Designing a minibinder against a DUF2017 family protein

The target, a DUF2017 family protein from an Acidimicrobiales bacterium: MFGRRVRRHRSGNYTLRIDDQERLLLEHLIPQLRELLMATGPSGAVPEAARRLFPVAYVDEENLEAEYQSLMRDDLLRRRLEQLELLEETLTRDQVSEEELDAWIGAVNDLRLVLGTRLDVSEEDPPALDPTDPDSAPYAVYLYLGDLLGELVAARMD

The starting binder, 63 residues long: SRRRIREKLFKYLYKEGDGRYPVEFYIKNKDPEGIKAAIEKYEEKGKPFIVELLEEVLEELEE

In silico complex, binder last:
């Protein structure tokens, strides 16, 4: 993977050095995440691929957890859809604001978590790549999203 | 400062995946028991930097 893709500009905006291939990859993934989020719905069951997006807050307190999920699920769903829309709207830009960068962070992380769920991988159980195996391509995408996320977060915290 | 502590905490929590939003909820609702539960979780995961930052947040809430 490349060096620094994301830098803070002295104006307070951020410069994105993301090439056309990377932008096409993200463009391809965005509709898949949107469809998954739309399938979740405010009161519907959480699809398996989205389970990591709605973590438990209160493990041993059934009534408190139910109240937390009823309050936070709708809020988190709305925020994730807004972040994804903002990522899509800014996908071709070379500079973004702090708010727009935060949307990139959230949406790229959401993409990574969903893909990790589908591939059954995580930070604790990472994929092993075989570059000669075409079935490794989704795992390479997972690793790419993690690397991009790390650069976005690092720039935001500088 | 409190802002810098929270920004640093969320940076580390993003790398740990799904942990940010419960912690954000505990802070917003001033729930120290939620923060204590998060400390136990990240102690078990061997994440001392996250634990240190969560302990600072807990101290702020109890002021």
């Amino acid at each position: 993977m490349f060096g620094r893709r994301v830098r803070r500009h002295r104006s307070g905006n951020y410069t994105l050095r993301i090439d056309d291939q990377e932008r096409l990859l993200l463009e391809h993934l965005i509709p898949q995440l949107r469809e998954l989020l739309m399938a979740t719905g405010p009161s519907g069951a959480v699809p398996e691929a989205a389970r990591r997006l709605f973590p438990v807050a209160y493990v041993d307190e059934e009534n408190l957890e139910a109240e937390y999920q009823s309050l936070m699920r709708d809020d988190l769903l709305r925020r994730r859809l807004e972040q994804l829309e903002l990522l899509e709207e800014t996908l071709t830009r070379d500079q973004v604001s702090e708010e727009e960068l935060d949307a990139w962070i959230g949406a790229v992380n959401d993409l990574r978590l969903v893909l990790g769920t589908r591939l059954d991988v995580s930070e604790e159980d990472p994929p092993a790549l075989d570059p000669t195996d075409p079935d490794s391509a989704p795992y390479a995408v997972y690793l790419y999203l993690g690397d991009l996320l790390g650069e976005l977060v690092a720039a935001r915290m500088d | 400062s409190r802002r810098r502590i929270r920004e640093k905490l969320f940076k580390y929590l993003y790398k740990e995946g799904d942990g940010r939003y419960p912690v954000e909820f505990y802070i917003k609702n001033k729930d120290p028991e939620g923060i204590k539960a998060a400390i136990e979780k990240y102690e078990e995961k061997g994440k001392p930097f996250i634990v240190e930052l969560l302990e600072e947040v807990l101290e702020e809430l109890e002021e």

The target site combines helical residues, including R52, R79, N109 and M157, with loop residues at 55–58 and 123–124. All structures here, and all verdicts on binding, come from computation rather than measurement. Each mutant is compared with the parent sequence, the best binder so far, and mutations always refer to the binder. The first parent has no reliably predicted position on the target.

Suppose someone swaps in P22E+Y26I. Would that be an upgrade for binding? No, a predicted downgrade. Both mutations lie in the binder's second helix. Neither parent nor mutant docks convincingly, so contacts cannot explain the decline, and the parent stays.

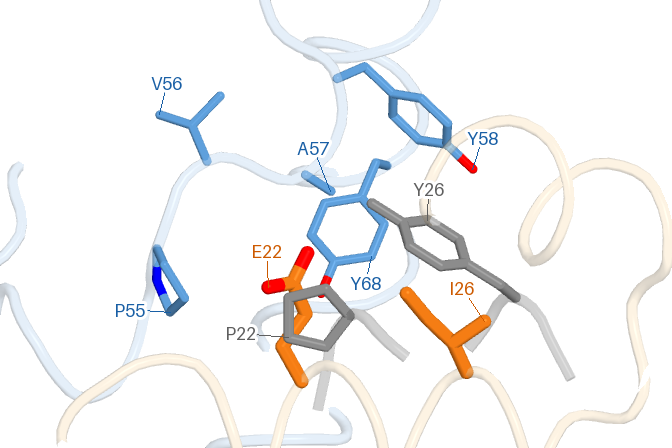
P22E+Y26I near target P55, A57 and Y58, with old side chains gray, new ones orange and target residues blue. Throughout, dashed lines are the polar contacts of just the one model drawn; the text counts only contacts that most of the models share.

What happens to binding when the binder carries K11L+Y26F? Predicted binding improves greatly, and a well-defined complex appears. L11, in the first helix, rests against target R156 and M157, while F26 lies against target A57 and Y58. Shedding a charge and a hydroxyl plausibly makes both surfaces easier to bury, though neither mutation can be credited alone. This mutant becomes the parent.

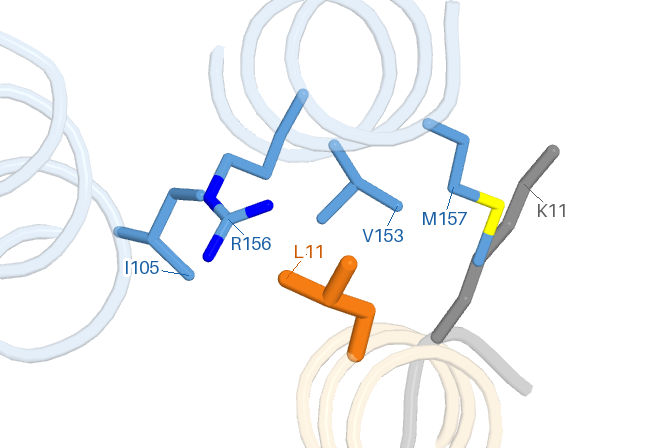
K11L beside target I105, V153, R156 and M157.

Is K15L an upgrade over the parent sequence? No, it is predicted to be a sideways move. This first-helix position trades a backbone hydrogen bond to target R112 for nonpolar contact with target L149 and V153. Binder L11 also reaches V153, but binder Y14 loses its bond to target N109. The gains and losses may cancel, and K15 stays.

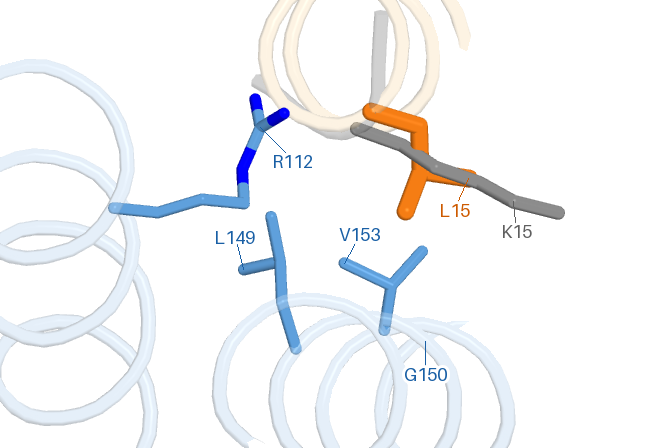
K15L beside target R112, L149 and V153.

Would swapping in G19S be an upgrade? No, a large downgrade in the prediction. Glycine, early in the second helix, has no lasting target contact, whereas serine touches target P55. However, binder Y14 and G17 lose backbone hydrogen bonds to target N109, and binder K15 loses its bond to target R112. Even a small side chain may displace the neighboring turn.

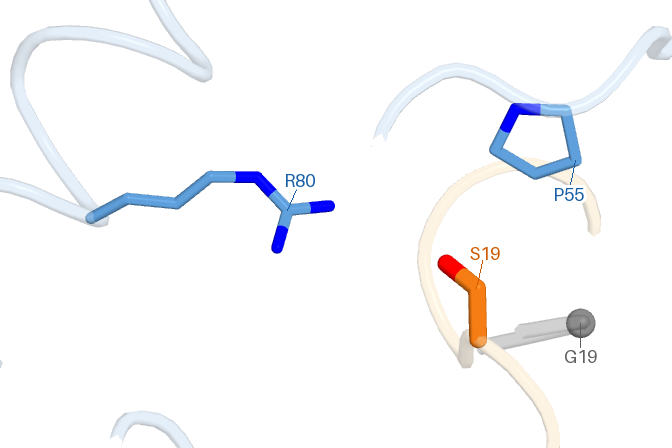
G19S near target P55 and R80.

What happens when the binder carries Y21D? Predicted binding deteriorates sharply. The tyrosine, in the second helix, lies against target L76, R79 and R80. Aspartate still touches L76 and forms salt bridges with both arginines, but the binder's D18 loses target R52 and its K15 loses target R112. A broad ring seems to suit this patch better than a short, oppositely charged side chain.

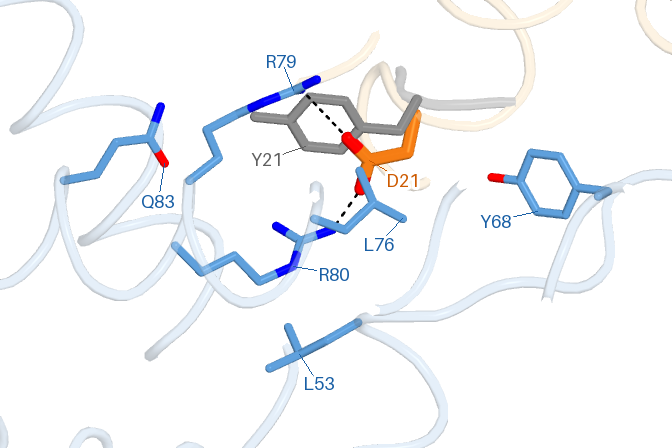
Y21D among target L76, R79 and R80.

Is F49E an upgrade over the parent? No, it is a large predicted downgrade. Neither residue at this fourth-helix position makes steady contact with the target, yet binder D18 again loses target R52, and binder K15 loses target R112. The effect is presumably indirect: a charge in place of a hydrophobic ring may unsettle the binder's fold.

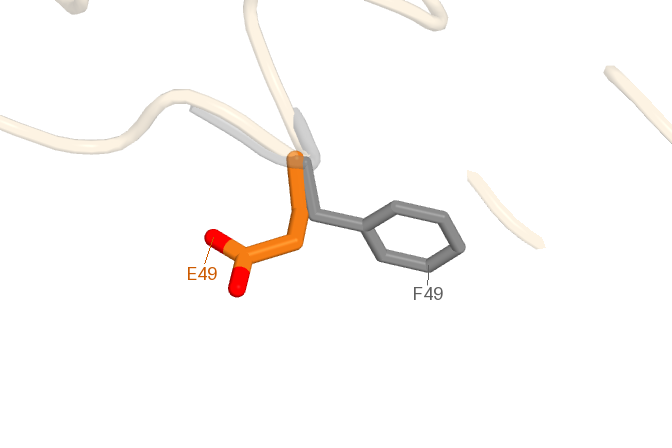
F49E, with no target residue close enough to be drawn.

Suppose the binder takes F26A. Would that help? No, the computed result is a steep downgrade. Alanine gives up the ring's contact with target A57 and Y58, and the backbone hydrogen bonds to target N109 and R112 vanish too. Filling this spot may help seat the whole binder.

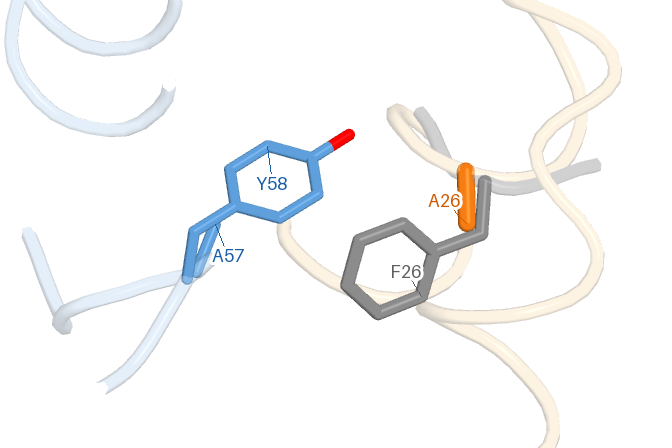
F26A beside target A57 and Y58.

What does D18T do to binding? It is expected to deteriorate greatly. Threonine, in the loop between the first two helices, touches target R52, P55 and L113 just as aspartate does, but cannot form the salt bridge with R52. Binder Y14 and K15 also lose their bonds to target N109 and R112, and added contact with target V153 does not compensate. The negative charge appears to matter here.

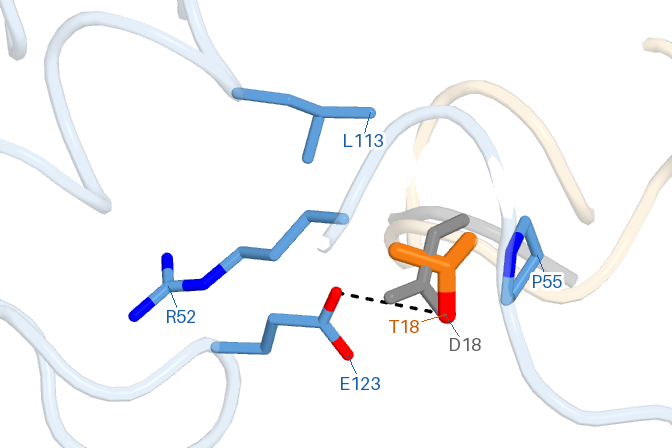
D18T beside target R52, P55 and L113.

Is Y14D an upgrade over the parent sequence? Yes, it is a predicted upgrade. In the first helix, tyrosine contacts target I105, G106 and N109, with backbone hydrogen bonds to N109 and R112. Aspartate keeps only the I105 contact and the N109 bond, while binder K15 now touches target V153. The smaller residue may let the helix settle better, but the contacts offer no clear explanation. Y14D is carried forward into the new parent.

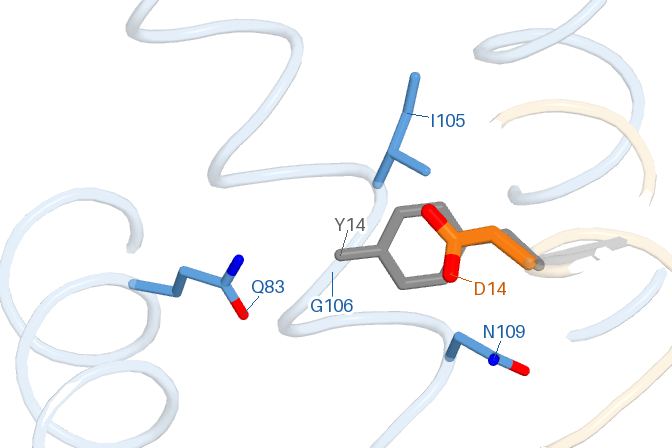
Y14D beside target I105, G106 and N109.

Would swapping in Y12H+E16R be an upgrade? No, a major predicted downgrade. Both lie in the first helix. Histidine retains tyrosine's contact with target M157. E16 only grazes target R112 and E123, whereas arginine forms a salt bridge with target E124, and binder E7 gains another with target R156. Meanwhile, binder D14, K15 and G17 lose contacts with target I105, V153 and N109, respectively. The helix may have shifted, and either mutation could be responsible.

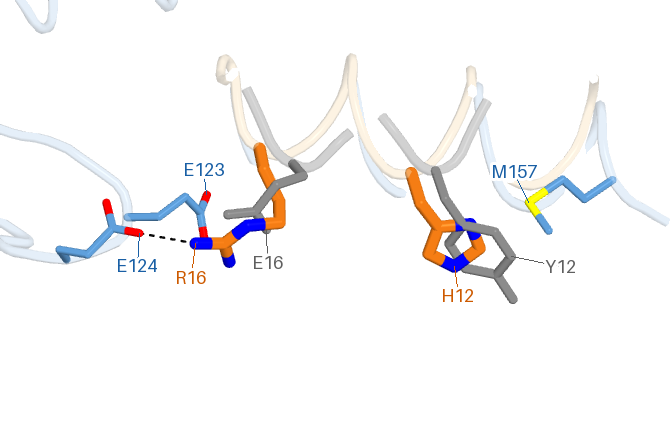
Y12H+E16R near target E123, E124 and M157.

What happens when the binder carries D14Y+E16Y? Predicted binding falls a long way. Y14 regains its broader contact with target I105, G106 and N109, while Y16 merely brushes target E124. Binder G17 loses its bond to target N109, and binder D18 fits less closely against target R52. Undoing Y14D probably explains part of the drop, and a ring at 16 may also disturb the adjoining loop.

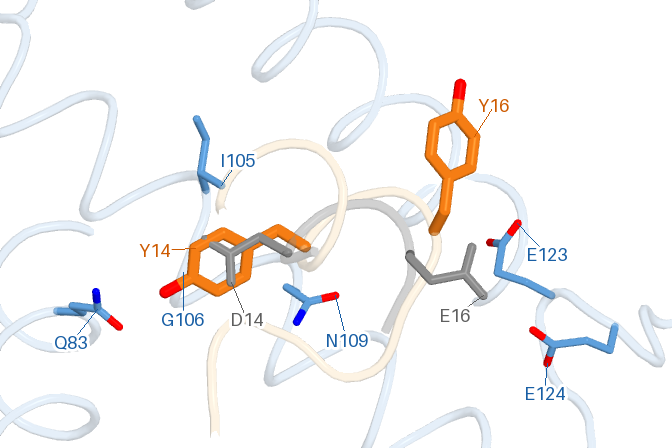
D14Y+E16Y near target I105, N109, E123 and E124.

Is F26N an upgrade over the parent? No, it is a predicted downgrade. Asparagine forms a hydrogen bond with target Y58 but gives up the ring's snug fit against A57 and Y58. That polar contact seems to be only a partial substitute.

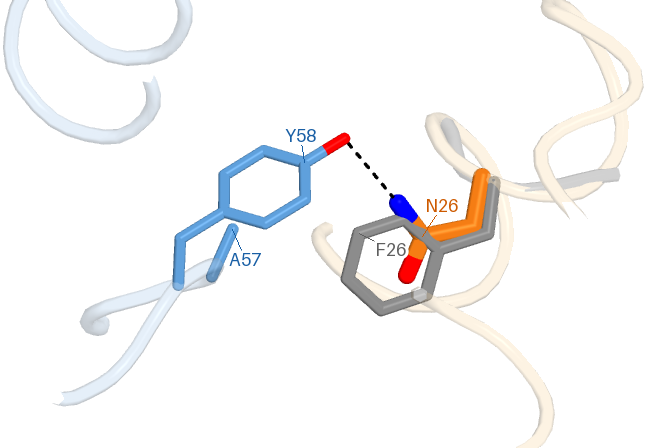
F26N beside target A57 and Y58.

Suppose someone swaps in G17P. Would binding benefit? No, the prediction is a severe downgrade, with no dependable placement left. In the parent, this loop glycine makes a backbone hydrogen bond to target N109. Proline restricts the backbone and lacks an amide hydrogen, so it probably cannot reproduce that arrangement.

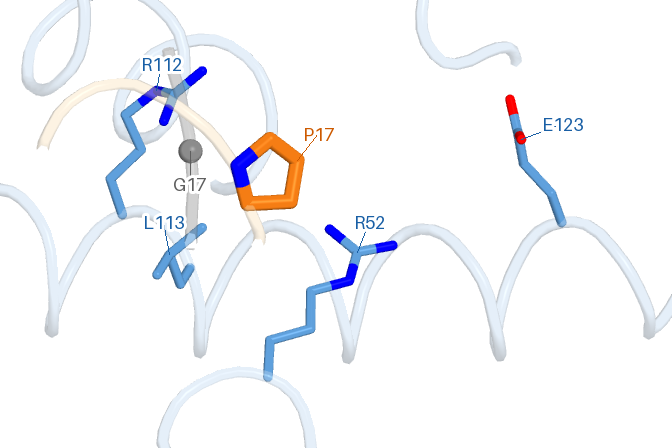
G17P near target R52, R112, L113 and E123.

What happens to binding with F25Y+F26K? It is expected to stay level. In the second helix, Y25 keeps phenylalanine's contacts with target Y58, Y68 and M72 but loses L71. K26 still lies against target A57 and Y58 and adds a hydrogen bond to the A57 backbone. Lysine's long hydrocarbon stem may stand in for the ring, although the two mutations could offset each other. The parent stays.

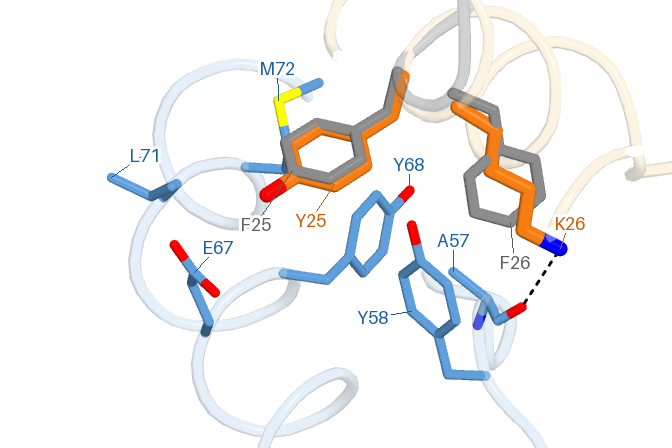
F25Y+F26K beside target A57, Y58, Y68, L71 and M72.

Is K8R an upgrade over the parent sequence? No, a sideways move is predicted. This first-helix lysine rests on target M157, which arginine only skims. The charge is preserved and the contact seems to matter little, so K8 remains.

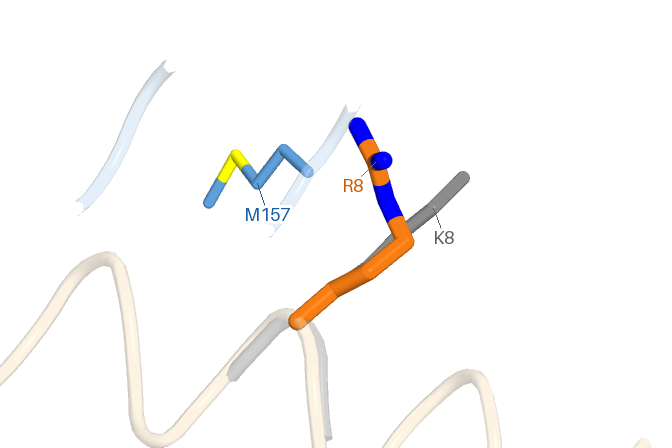
K8R beside target M157.

Would swapping in L11F be an upgrade? No, more of a wash in the prediction. The ring keeps leucine's contacts with target R156 and M157 and extends to D102, I105 and V153. Binder E7, Y12 and D14 gain contacts too, while binder K15 loses target V153. The patch evidently has room for a larger hydrophobic residue without rewarding it, so L11 stays.

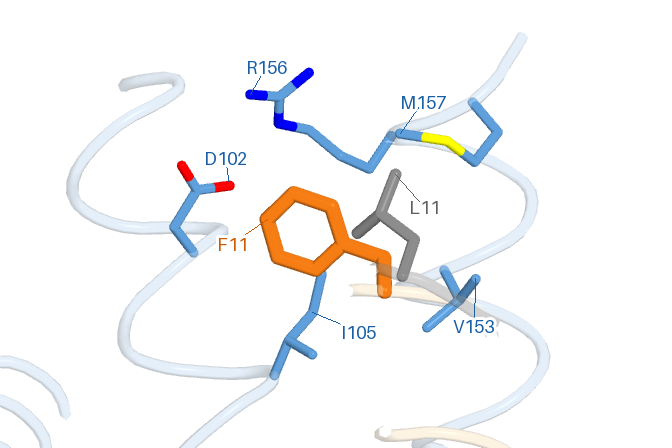
L11F among target D102, I105, V153, R156 and M157.

The best design overall carries K11L+Y14D+Y26F and is predicted to bind far better than the start, through a well-defined interface.

Its sequence: SRRRIREKLFLYLDKEGDGRYPVEFFIKNKDPEGIKAAIEKYEEKGKPFIVELLEEVLEELEE

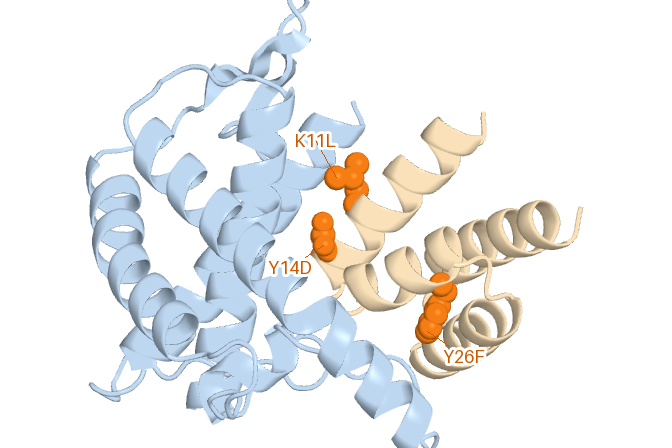
The final complex, with the target pale blue, the binder pale orange and side chains that differ from the start as orange spheres.

What does this target want from a binder? The predictions favor a hydrophobic residue at binder position 11, leucine or phenylalanine, against target R156 and M157, and aspartate over tyrosine at 14. They favor keeping the binder's G17, D18 and G19, with a backbone hydrogen bond to target N109 and a salt bridge to target R52. Along the second helix, they favor tyrosine at 21 against target L76, R79 and R80, and a ring at 25 against target Y58, Y68 and M72. Position 26 needs enough length to cover target A57 and Y58: phenylalanine serves, as does lysine alongside Y25.

The predictions argue against short side chains at 21 or 26, replacing either glycine, removing the charge at 18, or putting a charge in place of binder F49. Both pairs that alter binder E16 also fare poorly. In these models, extra contacts and salt bridges are no guarantee of better binding, especially when the loop loses its hold on target N109 or R52.